Researcher: The target is the curli assembly protein CsgC from Alcaligenaceae: MARTRQSRPFFFRSMAMMAADLNLQVWLDSGTGAQAGMIVPYVQSPDSRVIDYQLQAIRQGASGTSRITQSGTVDLPADRPTALTQFSLSLGADDQCRIELLLFSQGVQAGVYRFACPRSH

The starting binder is a nanobody, numbered sequentially along its chain: QVQLQESGGGLVQPGGSLRLSCAASGFSLNVLMTSWVRQAPGEGREWVSDILGLSGRTFYADSVKGRFTIARDNVKNTLYLLMDSLKSDDTAVYYCARPSMLPEGNTQTEYTHWGQGTQVTVSS

Co-folded model of the target and the binder:
């Protein structure tokens, strides 16, 4: 007998609970002046863990499309930042650009993080 | 060649201060994170502090917060650790270190470049 028309699938609830357990902090360190356009993504975890990452940066503008794709595995010590990679972007004023970072712990998605690309001024 | 050379250690009384220096060559401190790490006698290496290359944002182990300050001089390409209110538990060899980062996402569980270390001894 189908009693609940609004029941949530067990699959969705399980994924949400796993994503909330890691409490990762993720940000971009970006340069100014002579280092404008340089970007280093960082992750900080309250616990020691191993994380896999996939990063994509896409810039679209009048001169065409640029794409950076990077991936890897890093060991995160507890309570300190760990650099994932480094790369450079050069943006025109009218370029559209975004960075997407996917993190996985033991093959399970731990988070999706989206950033506007830092602009040099 | 990447090289790191620490200096400024010495003998100091509890409550005293020291300034450690780390001359870096073969790379610039203004892009990659660099760190201070210490090793007390008979113990493993313990992380002390980080400074991020681009922003200069700083991070500290709980055991040194409020007492130690990491800093850098990008013109001299030199990393510093200013240590105040020193305790006997701060006695250790202090190293500056740089984590390795490869373009193709290799695992980085250890620092790849170390200096030779400088001894700090805090005793009454």
């Amino acid at each position: 007998m189908a009693r609940t028309r609004q029941s949530r699938p067990f699959f969705f609830r399980s994924m949400a609970m796993m994503a909330a357990d890691l409490n990762l902090q993720v940000w971009l360190d970006s340069g100014t002046g002579a280092q404008a356009g340089m970007i280093v993504p960082y992750v900080q975890s309250p616990d020691s863990r191993v994380i896999d990452y996939q990063l994509q940066a896409i810039r679209q503008g009048a001169s065409g499309t640029s794409r950076i794709t990077q991936s890897g595995t890093v060991d995160l010590p507890a309570d300190r930042p760990t650099a994932l990679t480094q790369f450079s972007l050069s943006l025109g004023a009218d370029d559209q650009c975004r960075i997407e970072l996917l993190l996985f712990s033991q093959g399970v998605q731990a988070g999706v993080y989206r950033f506007a690309c830092p602009r040099s001024h | 060649q990447v090289q790191l050379q620490e200096s400024g250690g010495g003998l100091v009384q509890p409550g005293g201060s020291l300034r450690l220096s780390c001359a870096a060559s073969g790379f610039s401190l203004n892009v990659l994170m660099t760190s201070w790490v210490r090793q007390a006698p008979g113990e493993g290496r313990e992380w002390v502090s980080d400074i991020l290359g681009l922003s200069g944002r700083t991070f500290y182990a709980d055991s040194v917060k409020g007492r130690f300050t990491i800093a850098r001089d990008n013109v001299k390409n030199t990393l510093y650790l200013l240590m105040d209110s020193l305790k006997s538990d701060d006695t250790a060899v202090y190293y500056c270190a740089r984590p390795s980062m490869l373009p193709e996402g290799n695992t980085q569980t250890e620092y790849t470049h170390w200096g030779q270390g400088t001894q700090v001894t805090v005793s009454s």

Modeller: All structures and binding effects here are predictions, not measurements, and may be mistaken.

Researcher: The first variant is N106S, in the binder's CDR3, where the asparagine only grazes target T73. What happens?

Modeller: Computed binding goes down, so N106 stays. The variant has no reliable placement on the target, and that faint contact doesn't explain the loss.

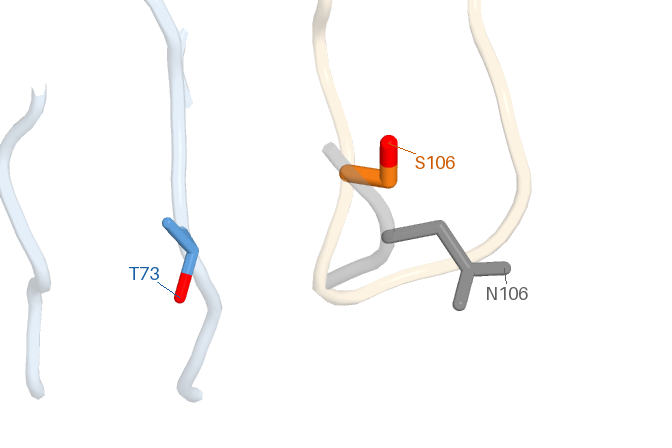
N106S near target T73, with the old side chain gray, the new one orange and target residues blue. Each close-up shows one of several predicted models, with close polar atoms joined by dashes; a bond that most other predictions lack is treated as absent in the text.

Researcher: In CDR2, L52 rests against target W27, D29, Y42 and P81. What about L52M?

Modeller: It is predicted to bind more weakly, and its position becomes uncertain. Branched leucine probably fits among those rings better than the longer, more flexible methionine.

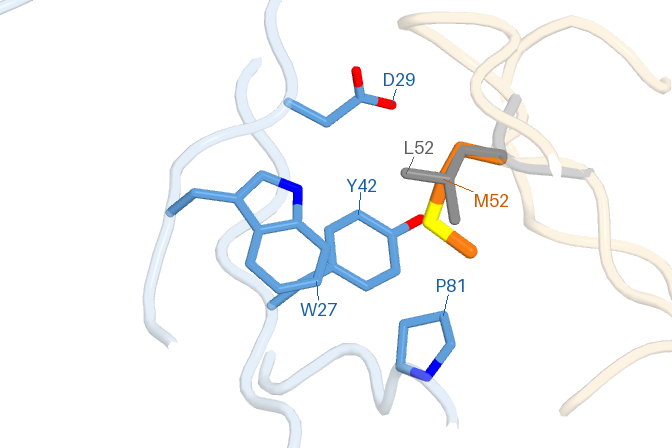
L52M overlaid on the parent's pose, with target W27, D29, Y42 and P81.

Researcher: Nearby, the binder's L54 lies against target D29, S30, G31, Q35 and M38, and its backbone hydrogen-bonds to D29. How does L54H fare?

Modeller: It comes out behind in the prediction, with no dependable bound structure. A polar ring may be a poor substitute for leucine's nonpolar packing beside target M38.

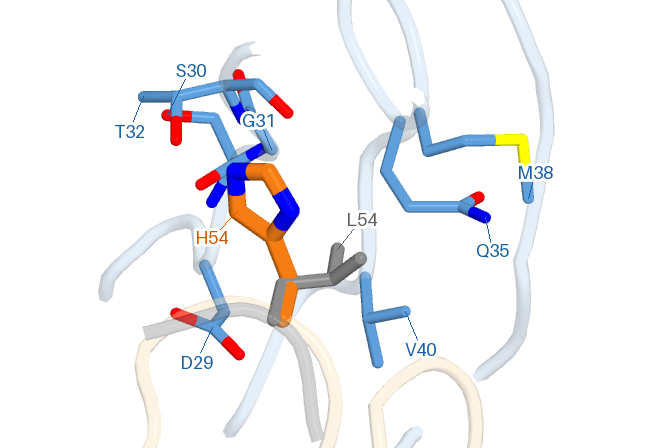
L54H overlaid on the parent's pose, near target D29, S30, G31, Q35 and M38.

Researcher: And L54V, which keeps a nonpolar side chain on that patch?

Modeller: Computed binding drops again, and the pose is unresolved. Valine is shorter, so reach seems to matter as well as hydrophobicity. The parent sequence keeps both CDR2 leucines.

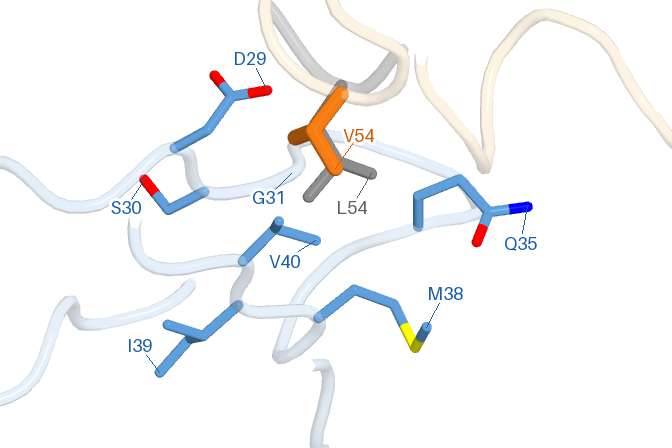
L54V overlaid on the parent's pose, near target D29, Q35, M38, I39 and V40.

Researcher: R57, also in CDR2, just brushes target W27. What does R57M do?

Modeller: The prediction is weaker binding, so arginine remains. No clear binding arrangement emerges, and so light a contact offers little explanation.

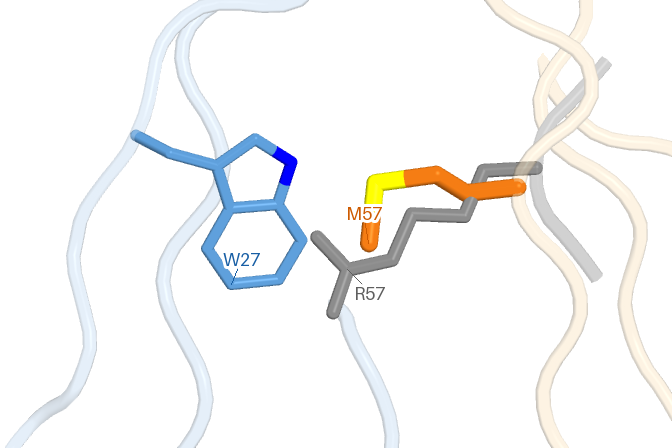
R57M beside target W27.

Researcher: Q108 in CDR3 has no lasting contact with the target. How about Q108Y?

Modeller: Predicted binding is about the same, and the swap isn't kept. Tyrosine leans on target L84 and hydrogen-bonds to the backbone of target T85. Those gains may only repay the cost of displacing water and immobilizing a large side chain.

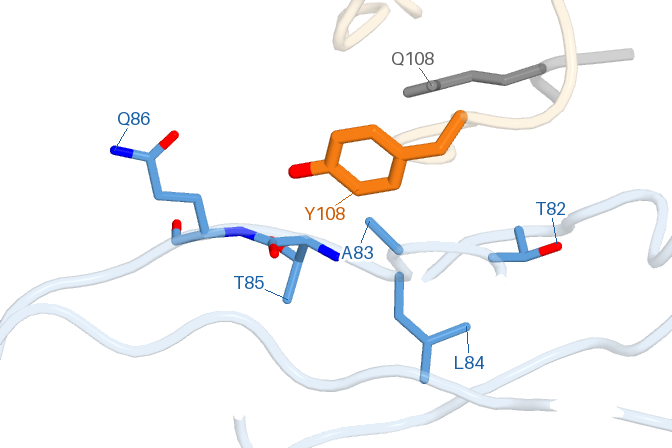
Q108Y with target T82, A83, L84, T85 and Q86.

Researcher: In CDR1, M33 makes glancing contact with target Y42, R80 and P81. What follows from M33S?

Modeller: This variant falls behind in the prediction and is set aside. Its placement is uncertain, but serine may be too small to fill the space beside those residues.

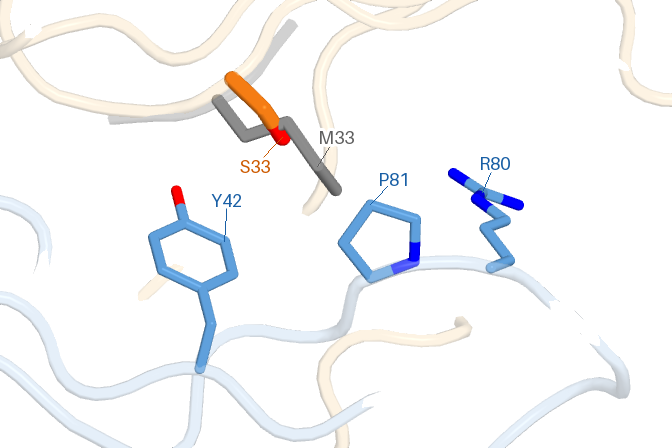
M33S with target Y42, R80 and P81.

Researcher: T109 in CDR3 only skims target D75. What does T109S give?

Modeller: Computed binding goes up, and T109S joins the parent sequence. Serine sits against target D75 and hydrogen-bonds to it, while binder D50 gains contact with target P81. Removing threonine's methyl group probably lets the hydroxyl approach more closely.

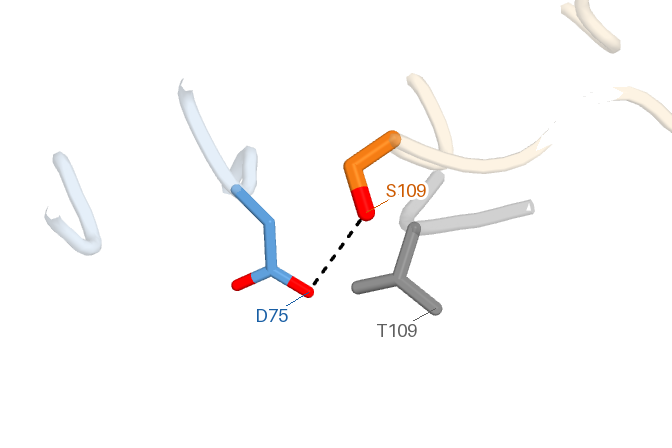
T109S beside target D75.

Researcher: S35 in CDR1 hydrogen-bonds to target R80. How does S35N compare with the updated parent sequence?

Modeller: It is predicted to bind more weakly, with no trustworthy pose, so S35 stays. Binder W47, D50 and Y111 also surround that arginine, which may leave too little room for asparagine's larger amide.

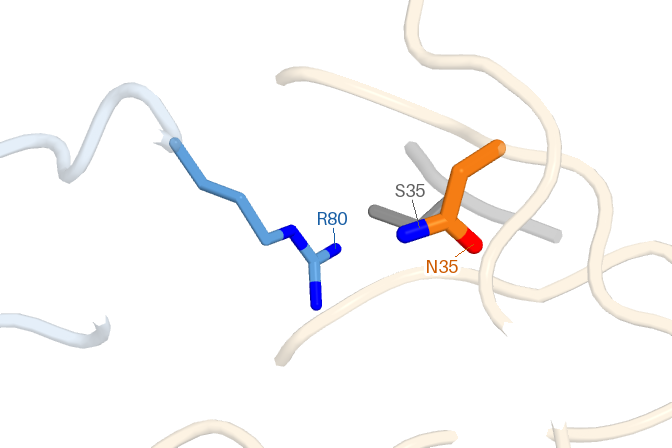
S35N beside target R80.

Researcher: E104 in CDR3 lightly touches target Q70 and S71. What if E104Q removes its charge?

Modeller: Computed binding hardly moves, and E104 is retained. Glutamine finds no steady partner. Binder N30 and S109 lose their packing against target Q35 and D75, respectively, and binder G105 loses a backbone hydrogen bond to target Y53. Neither the charge nor those contacts seem decisive here.

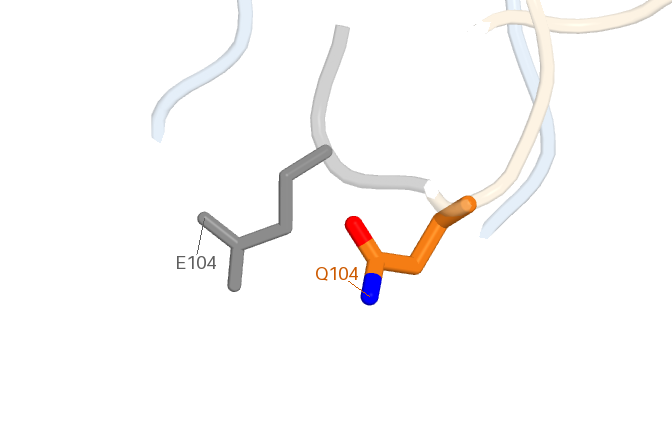
E104Q, with the earlier binder overlaid on the new pose.

Researcher: In the current parent sequence, M33 rests on target Y42. What about M33I?

Modeller: It comes out far ahead in the prediction and is carried forward. Isoleucine nestles against target Y42 and P81, and its backbone hydrogen-bonds to Y42. Binder L32 gains contact with target V40 and Q86, although binder D50 leaves target P81 and binder G105 loses its bond to target Y53. A more compact side chain that still fills the space probably seats CDR1 better.

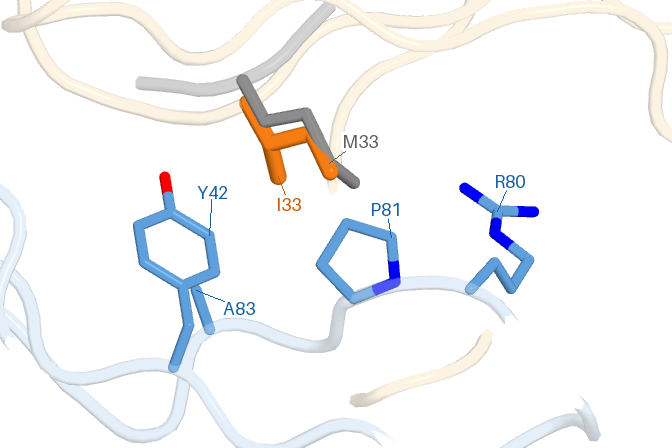
M33I with target Y42, R80, P81 and A83.

Researcher: With that isoleucine against target Y42 and P81, what does the polar swap I33N do?

Modeller: Predicted binding is essentially unchanged, so I33 stays. Asparagine keeps the backbone bond and packing with target Y42, but not the P81 contact. Binder D50 and L54 pick up target P81 and V40, respectively, while binder L32 loses target Q86. Across methionine, serine, isoleucine and asparagine, intermediate size appears to matter more than hydrophobicity.

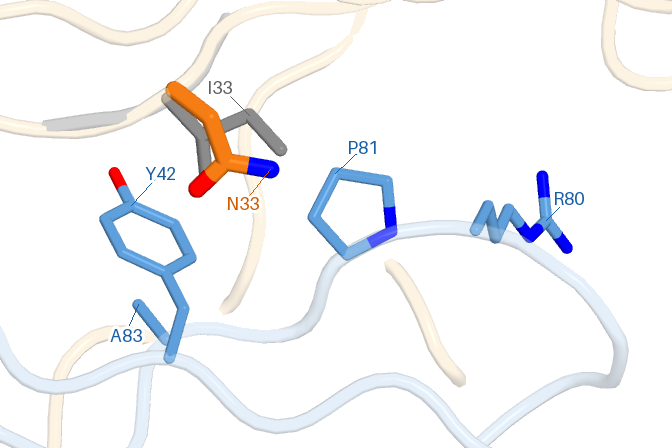
I33N with target Y42, R80, P81 and A83.

Researcher: T107 in CDR3 has marginal contact with target Y53, T73, V74 and L84. How does T107V fare?

Modeller: It is predicted to bind more tightly and becomes the parent sequence. Valine lies along target A83, L84 and T85, pairing backbone to backbone with L84. Binder G105 pairs likewise with target Q86, the backbone of binder E104 bonds to target Q70, and binder V31 replaces L32 against target Q86. Exchanging a hydroxyl for a methyl probably helps the loop settle against this stretch without burying a polar group.

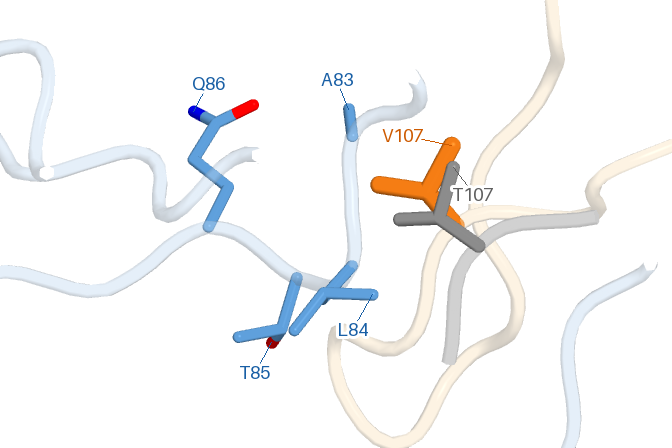
T107V with target A83, L84, T85 and Q86.

Researcher: L32 in CDR1 presses against target V40. What happens with L32V?

Modeller: Computed binding goes down sharply, so leucine remains. Valine makes no persistent target contact, probably because it is too short to reach that nonpolar side chain.

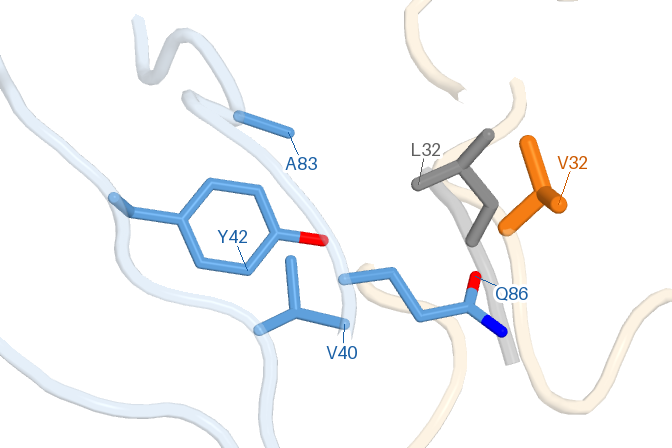
L32V with target V40, Y42, A83 and Q86.

Researcher: Binder R57 still only grazes target W27. And R57I?

Modeller: The prediction puts it far behind, and it is dropped. Isoleucine has no stable contact, and binder S109 loses its packing against target V74 and D75. Both nonpolar replacements fare worse, so arginine's charge or length may help indirectly, but its own contacts don't explain so large a loss.

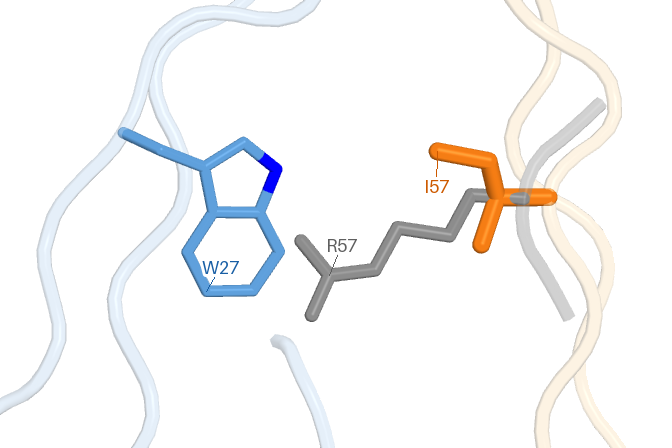
R57I beside target W27.

Researcher: Which design is best overall?

Modeller: The one carrying T109S, M33I and T107V, which has a confidently modelled interface and is predicted to bind far more tightly than the start: QVQLQESGGGLVQPGGSLRLSCAASGFSLNVLITSWVRQAPGEGREWVSDILGLSGRTFYADSVKGRFTIARDNVKNTLYLLMDSLKSDDTAVYYCARPSMLPEGNVQSEYTHWGQGTQVTVSS

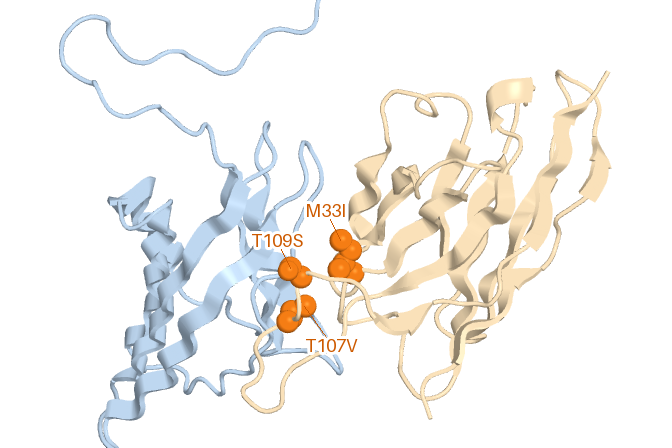
The final complex, with the target pale blue, the binder pale orange and side chains that differ from the start as orange spheres.

Researcher: What does this target want from a binder?

Modeller: The predictions favor enclosing target R80 with the binder's small S35, aromatic W47, salt-bridging D50 and hydrogen-bonding Y111. In CDR2, they favor leucines at 52 and 54, covering the target's W27 and M38 patches, supported by binder F59 against target W27 and P81 and binder S55 bonded to target D29.

CDR1 does best with leucine at 32 reaching target V40, and a medium-sized residue, isoleucine or asparagine, at 33 against target Y42. CDR3 benefits from nonpolar valine at 107 along target A83 to T85, and a small serine at 109 beside target D75.

The predictions argue against shortening binder L32 or L54, enlarging S35, or placing methionine at 52, histidine at 54 or serine at 33. They also disfavor serine at binder 106 and the nonpolar swaps at 57, so a residue with little visible contact is not necessarily free to change.